Designing a nanobody against a DUF971 domain-containing protein

How does a binder cover a surface that mixes oily side chains with charges of both signs? This site on an Actinomycetota DUF971 domain-containing protein poses that problem: burying its nonpolar groups pays, but polar groups stripped of water need new partners.

The target sequence: MQSEFHRDGTLRITMSSPHEPSHEPATIDLERDVGLTIVWDDDTVSRFGLEELRVNCPCAECRGLRDQGAAVWPKPTSQQPLRAEGAELVGAWGVSLRWNDGHSTGIYAWDVLRAWGER

The starting nanobody, numbered sequentially like the target: QVQLQESGGGLVQAGDSLRLSCAASGRTSSLIVMGWFRQAPGKEREFVAGIYVSNGRTHYADFVKGRFTISRDNVKNTVYLQMNSLKPEDTAVYYCAASTSLVPLSSEEEYDYWGQGTQVTVSS

This is the structural model for those sequences.
Amino acid sequence: MQSEFHRDGTLRITMSSPHEPSHEPATIDLERDVGLTIVWDDDTVSRFGLEELRVNCPCAECRGLRDQGAAVWPKPTSQQPLRAEGAELVGAWGVSLRWNDGHSTGIYAWDVLRAWGER
Amino acid sequence: QVQLQESGGGLVQAGDSLRLSCAASGRTSSLIVMGWFRQAPGKEREFVAGIYVSNGRTHYADFVKGRFTISRDNVKNTVYLQMNSLKPEDTAVYYCAASTSLVPLSSEEEYDYWGQGTQVTVSS
């Protein structure tokens, strides 16, 4: 799915509803300067800050950096403040995020986002 | 690298409570998830409870049914499993595990660091 930000800095993805709730996203809103909001198919809502998402990026590179005790973000060359540059669905099971530091390899699975962000 | 050490196991009677501790050492600031698994004799190891380090969100296996609580002390880098209303079927070796990636809490294969385990025995 290809998406670009609206003038107000938001990117929204709307999913097809399943026949009954399956704990999948119904809408995904990314605000480039604020964070990610997911409305799930059971009408619950999860919210994530940009830095929270970036620092906890699940990709192999970020996992490797943490294993070495190195910072994932910020690095000396990182643009600040952190901004999201985009999001793209990955199959039926997750979303990838692109960042203004050039990073784009993290895929956030729905089951992880739901469990991690649940109030 | 991260090292995990469980403690608090022992022999108790059915209905008793027990608190397990897991002390993490090494590069503990890089931990993203921590969890408890258990293995009874002749059975496969199974998920018990997990916690996301960044925000304290938790998840539990269905068999827990509110009897166990996972918690974390960020200052001591220690995770706890409070086990209440223990049953003989809770008899197992309990393992602490951790990952440096944001992964599903119940996915055993995603945990890279494991303790040696602590025995919990519940007699009737």
């Amino acid at each position: 799915m290809q998406s670009e930000f609206h003038r107000d800095g938001t990117l929204r993805i709307t999913m097809s509803s399943p026949h009954e709730p399956s704990h999948e996203p119904a809408t995904i809103d990314l605000e480039r300067d604020v964070g990610l909001t997911i409305v799930w198919d059971d009408d619950t809502v999860s919210r994530f800050g940009l830095e929270e998402l970036r620092v906890n990026c699940p990709c192999a590179e970020c996992r490797g950096l943490r294993d070495q005790g190195a910072a994932v973000w910020p690095k000396p060359t990182s643009q600040q403040p952190l901004r999201a540059e985009g999001a793209e669905l990955v199959g039926a099971w997750g979303v990838s995020l692109r960042w203004n530091d050039g990073h784009s390899t993290g895929i956030y699975a729905w089951d992880v986002l739901r469990a991690w962000g649940e109030r | 690298q991260v090292q995990l050490q469980e403690s608090g196991g022992g022999l108790v009677q059915a209905g008793d409570s027990l608190r397990l501790s897991c002390a993490a050492s090494g590069r503990t600031s890089s931990l993203i998830v921590m969890g408890w698994f258990r293995q009874a004799p002749g059975k496969e190891r199974e998920f018990v409870a997990g916690i996301y380090v960044s925000n304290g969100r938790t998840h539990y296996a269905d068999f827990v049914k509110g009897r166990f609580t996972i918690s974390r002390d960020n200052v001591k880098n220690t995770v706890y499993l409070q086990m209440n209303s223990l049953k003989p079927e809770d008899t197992a070796v309990y393992y602490c595990a951790a990952s440096t990636s944001l992964v599903p809490l119940s996915s055993e294969e995603e945990y890279d660091y494991w303790g040696q385990g602590t025995q919990v025995t519940v007699s009737s």

Every structure and change in binding here is computed, and none is measured. Each candidate carries mutations in the binder and is compared with the template, the best design so far.

1. Binder L102, in CDR3, nestles against target Y108, V112 and W116. What verdict describes the predicted effect of L102→V on binding? Decline, and a steep one. No reliable bound arrangement emerges. The shorter, β-branched valine probably cannot reach across this hydrophobic patch.

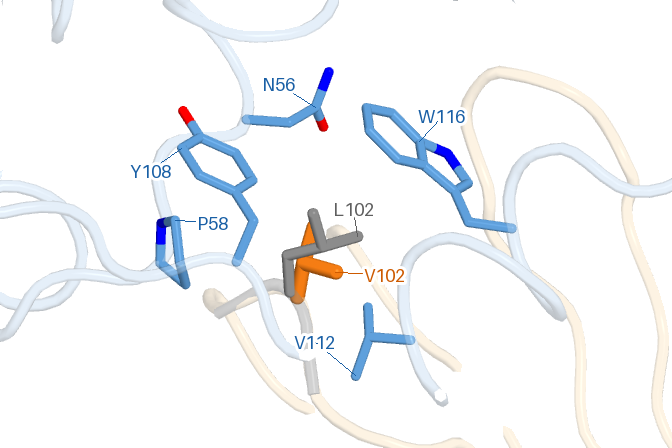
L102→V near target Y108, V112 and W116, with the old side chain gray, the new one orange and target residues blue. These views use one predicted model apiece and draw its polar contacts as dashes; the text follows the consensus of the predictions, so the two can differ.

2. Binder Y52, in CDR2, rests on target A115 and W116. Is any binding penalty predicted for Y52→L? Yes, a heavy one. The nanobody's placement becomes uncertain, which suggests that leucine cannot substitute for a flat ring against this helix.

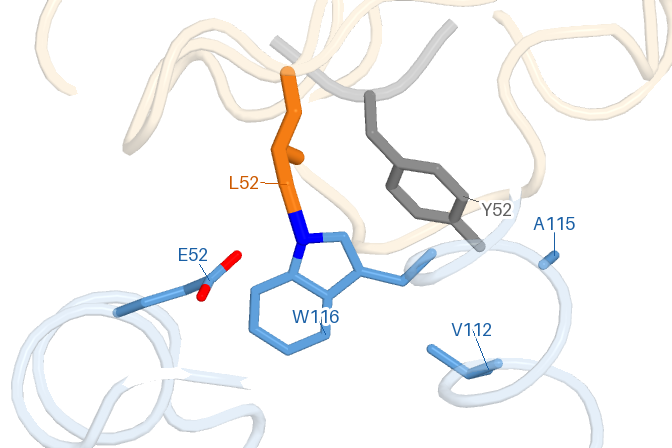
Y52→L near target A115 and W116.

3. Y52→L/N55→F replaces that same ring along with binder N55, which hydrogen-bonds to the backbone of target W116. Is this a gain or a loss for predicted binding? Seemingly a large loss. No convincing complex forms, so an aromatic group nearby apparently fails to rescue leucine at 52.

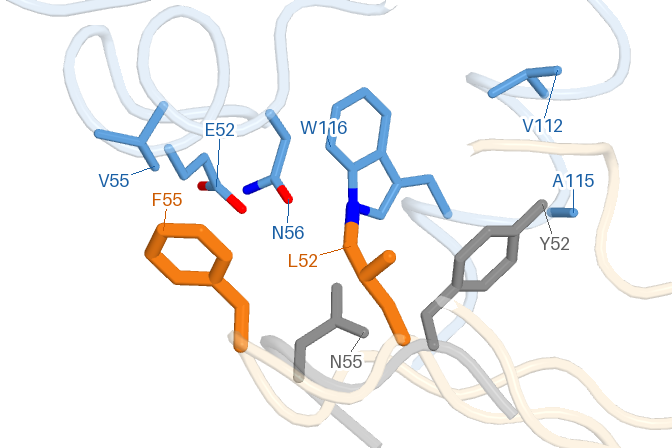
Y52→L/N55→F near target E52, N56, A115 and W116.

4. Binder R27, in CDR1, bonds to the backbone of target D67 and touches Q68, while binder S54 hydrogen-bonds to target W116. Does R27→H/S54→D compromise modelled binding? Yes, it does. H27 shifts to target Q68 and G69, and D54 forms a salt bridge with target R119. Other contacts appear, but binder I32 leaves target R66 and binder N55 loses its backbone bond. The rearrangement may cost more than it returns, though neither mutation is isolated.

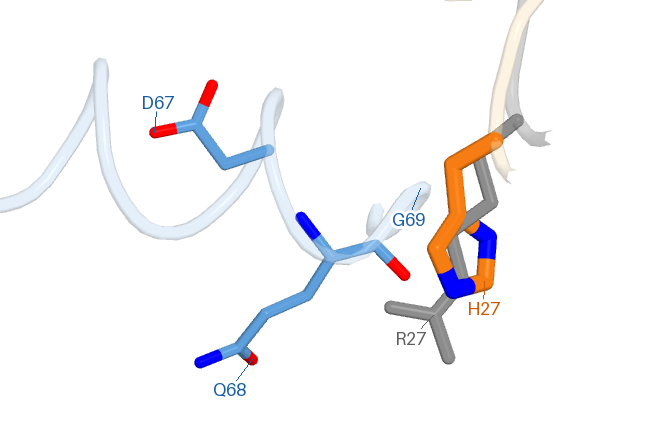
R27→H near target D67, Q68 and G69.

5. N55→V removes the binder amide that bonds to the backbone of target W116. Is the target expected to be held less tightly? Yes, much less. The nanobody finds no dependable position, plausibly because valine's side chain cannot supply that hydrogen bond.

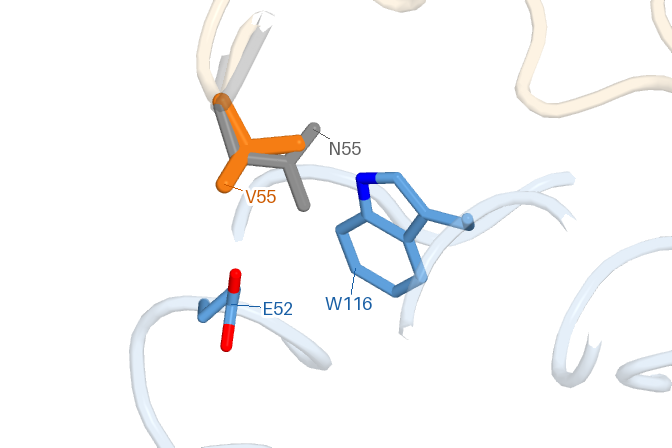
N55→V near target E52 and W116.

6. Binder R57, in CDR2, lies against target W116 and E118 and bonds to the E118 backbone. What does R57→N bring to predicted binding? Improvement. N57 hydrogen-bonds to the backbones of both residues, so a compact amide seems to suit this helix end. This candidate becomes the template.

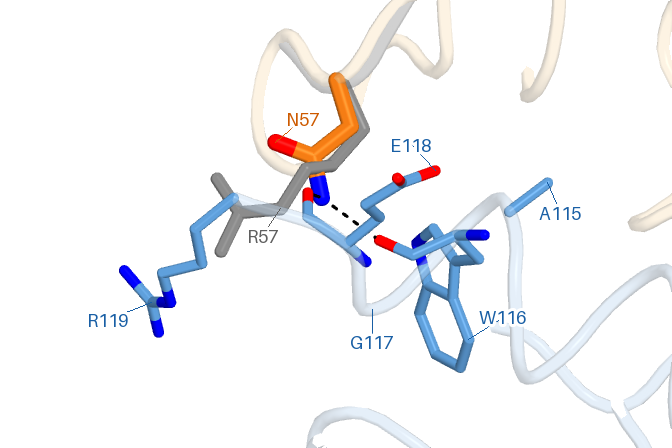
R57→N near target W116, G117 and E118.

7. N57→E/S101→N alters that new amide and binder S101, which bonds to the backbone of target P58 and touches R63. Is there a computed binding penalty? Yes, there is. N101 keeps serine's contacts and adds a bond to target R66, but E57 merely leans on target E118, and binder Y113 loses its bond to target D67. Lost backbone bonds and neighboring negative charges at 57 could be responsible, although N101 may contribute.

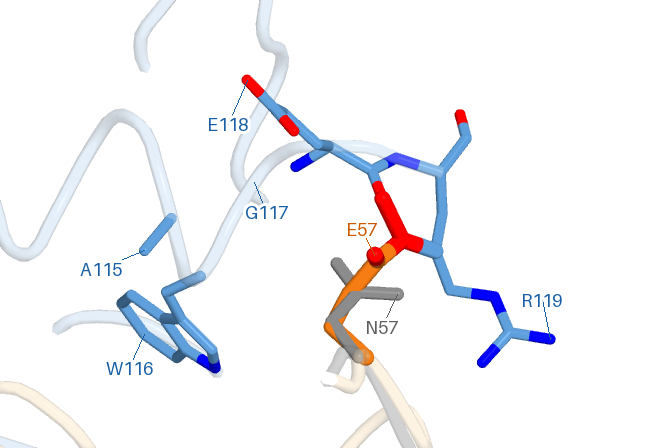
N57→E near target W116, E118 and R119.

8. Binder S54 and N55 both hydrogen-bond to target W116. Does S54→L/N55→R look like a gain or a loss? A loss of predicted binding. L54 only grazes target N56, while R55 pairs with target E52, bonds to the R47 backbone and contacts F48 and W116. These additions apparently do not repay the lost hydrogen bonds to W116.

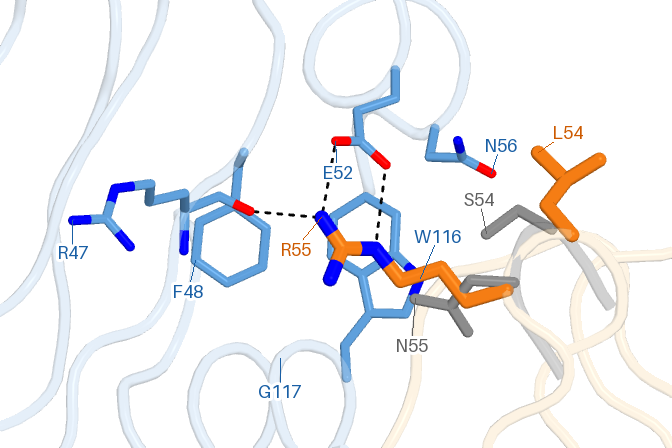
S54→L/N55→R near target R47, F48, E52, N56 and W116.

9. Binder Y52 meets target A115 and W116, and binder S101 meets target P58 and R63. Does Y52→F/S101→W compromise predicted binding? Yes, severely. F52 preserves the ring's contacts. W101 spreads over target P58, C59, A60 and R63 without serine's backbone bond, and the salt bridge from binder E110 to target R63 disappears. The contacts point toward bulk at 101, though this pair cannot prove it.

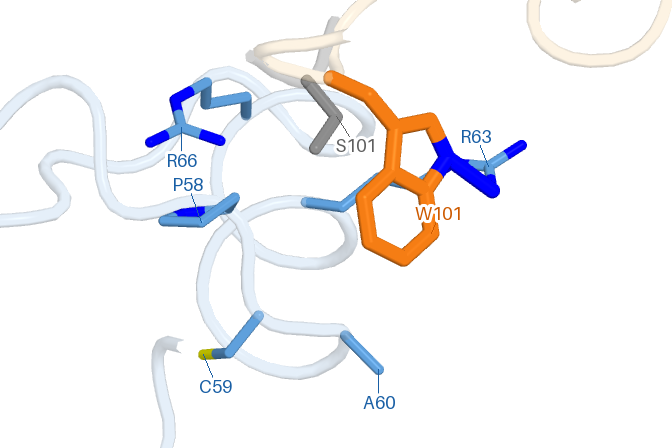
S101→W near target P58, C59, A60 and R63.

10. Binder S30 touches target R66 and bonds to its backbone, while binder L102 occupies the hydrophobic patch. Will the modelled grip loosen after S30→D/L102→W? Yes, greatly. D30 has no lasting partner, and W102 reaches target N56 and A115 but loses Y108. Despite new hydrogen bonds elsewhere, binder Y52 parts from target W116. The indole may crowd its neighbors, but aspartate could share the blame.

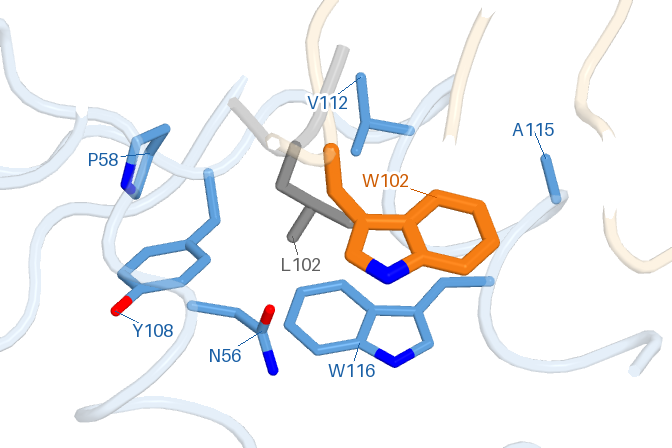
L102→W near target N56, Y108, V112, A115 and W116.

11. S30→A/D112→E changes the serine bonded to target R66 and a CDR3 acid lying near the like-charged target D67. Which word sums up the predicted change in binding? Negligible, so the template stays. A30 still touches target R66, and E112 forms a salt bridge with target R63 while remaining near D67. Serine's hydrogen bond seems dispensable, unless the mutations offset each other.

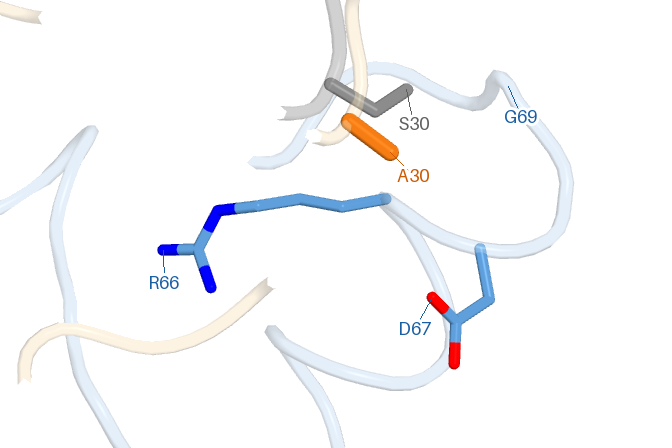
S30→A near target R66, D67 and G69.

12. Binder Y52 covers target A115 and W116, and binder Y113 hydrogen-bonds to target D67. Does Y52→L/Y113→K carry a predicted binding cost? Yes, a large one. The complex cannot be modelled with confidence. Since Y52→L is already damaging alone, this says little about lysine.

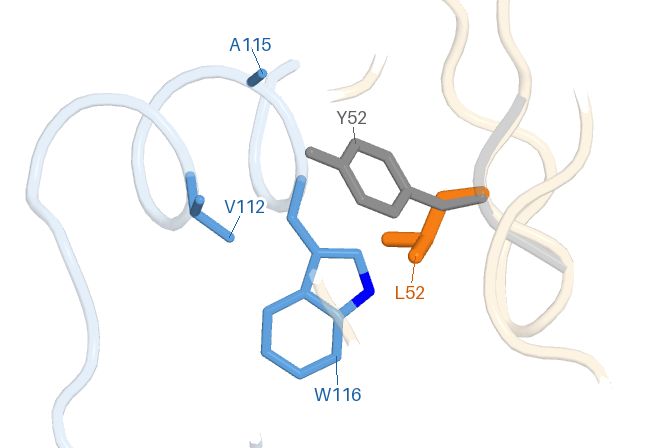
Y52→L near target V112, A115 and W116.

13. S54→W replaces the small binder hydroxyl bonded to target W116. Would you expect a gain or a loss in binding? The prediction is a substantial loss. W54 lies against target E52, V55 and N56, while binder L102 loses target Y108 and binder E110 loses its salt bridge. The big ring probably nudges CDR3 out of position.

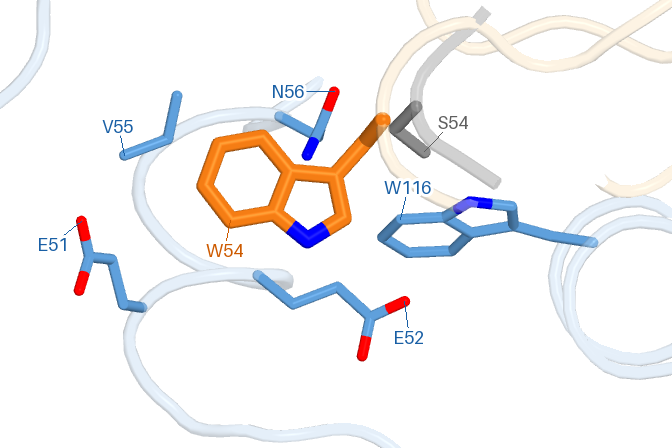
S54→W near target E52, V55, N56 and W116.

14. Binder T100 bonds to target D67 and, through its own backbone, to R66; binder L102 sits on the nonpolar patch. Does T100→Y/L102→R weaken computed binding? Yes, drastically. No trustworthy docking results. Burying a charge at 102 is a likely cause, though tyrosine's effect cannot be separated.

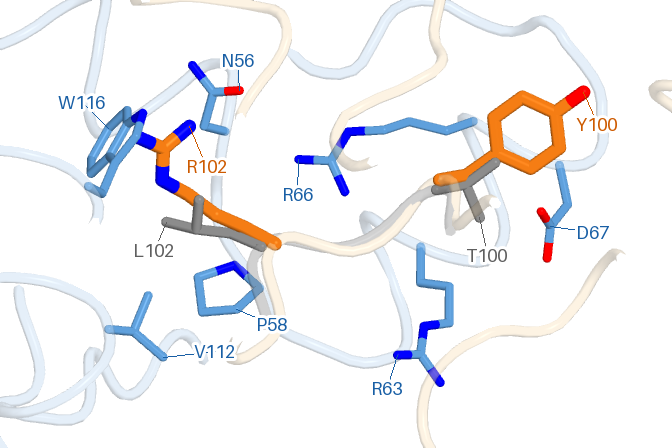
T100→Y/L102→R near target R66, D67, V112 and W116.

15. L102→M exchanges the leucine touching target Y108, V112 and W116 for an unbranched side chain. Is the target predicted to be bound less tightly? Yes, far less. M102 keeps target V112 and W116 but trades Y108 for N56. Shape appears to matter here as well as hydrophobicity.

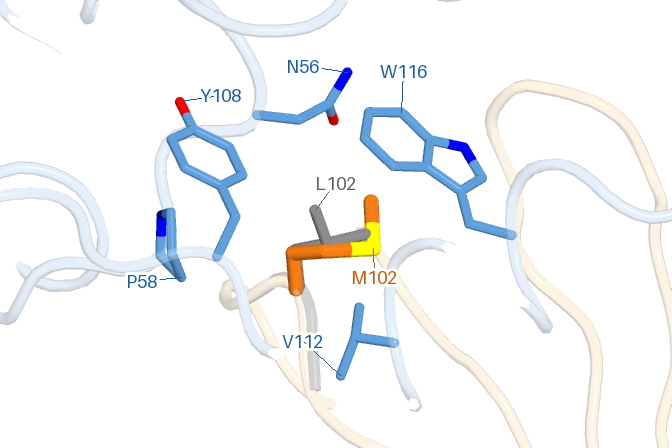
L102→M near target N56, Y108, V112 and W116.

16. D112→N neutralizes the binder acid beside target D67. What is the predicted consequence for binding? Essentially none, and the template stands. N112 only brushes target R63 and D67. Reduced repulsion from the acid may cancel reduced attraction to the arginine.

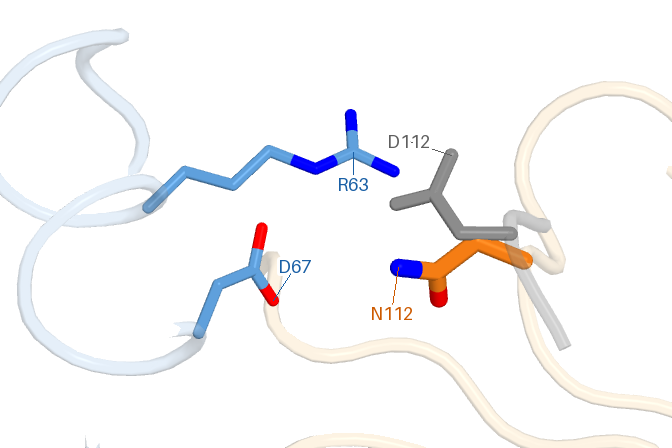
D112→N near target R63 and D67.

17. Binder S30 bonds to the backbone of target R66, and binder Y52 rests on target A115 and W116. Any predicted binding penalty from S30→G/Y52→F? None; it is a bonus, and this candidate becomes the template. F52 retains the ring's contacts, G30 scarcely reaches target R66, and binder R27 loses its bond to target D67. The contacts do not explain the gain, and neither mutation can be credited alone.

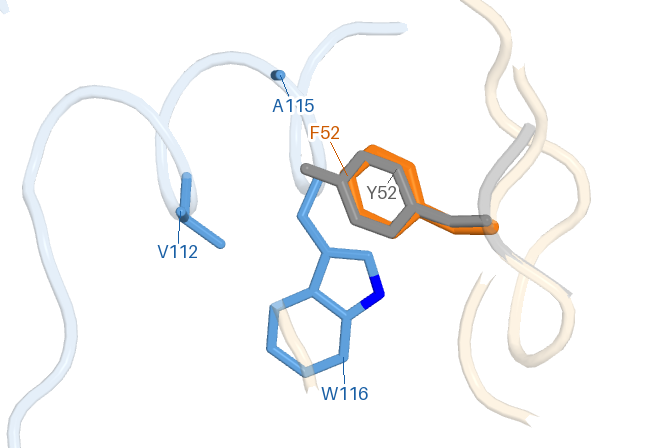
Y52→F near target V112, A115 and W116.

The best design overall carries S30→G/Y52→F/R57→N. It is predicted to bind better than the starting nanobody, with moderate confidence in its modelled interface.

Its sequence: QVQLQESGGGLVQAGDSLRLSCAASGRTSGLIVMGWFRQAPGKEREFVAGIFVSNGNTHYADFVKGRFTISRDNVKNTVYLQMNSLKPEDTAVYYCAASTSLVPLSSEEEYDYWGQGTQVTVSS

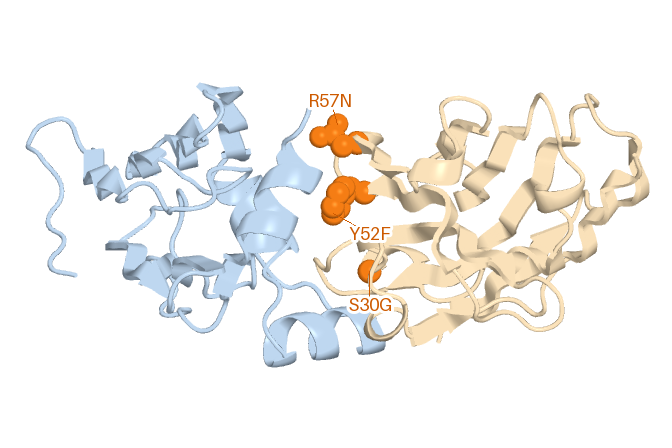
The final complex, with the target pale blue, the binder pale orange and the changes S30→G/Y52→F/R57→N as orange spheres.

What does this target want? The predictions favor a closely fitted nonpolar center: binder leucine 102 against target Y108, V112 and W116, and an aromatic ring at binder position 52 against target A115 and W116. Around it they favor small polar side chains, with binder S54, N55 and N57 hydrogen-bonding to target W116 and the nearby backbone. On the charged side, the best model keeps binder T100 and Y113 on target D67, binder S101 on target P58, and binder E110 on target R63, although none of these is tested alone.

Binder position 112 tolerates an acid or an amide, and position 30 appears to accept small neutral residues. The predictions argue against reshaping L102, removing the ring at 52, or trading compact hydrogen-bonding groups for greasy, bulky or charged ones, even when the replacement makes new contacts.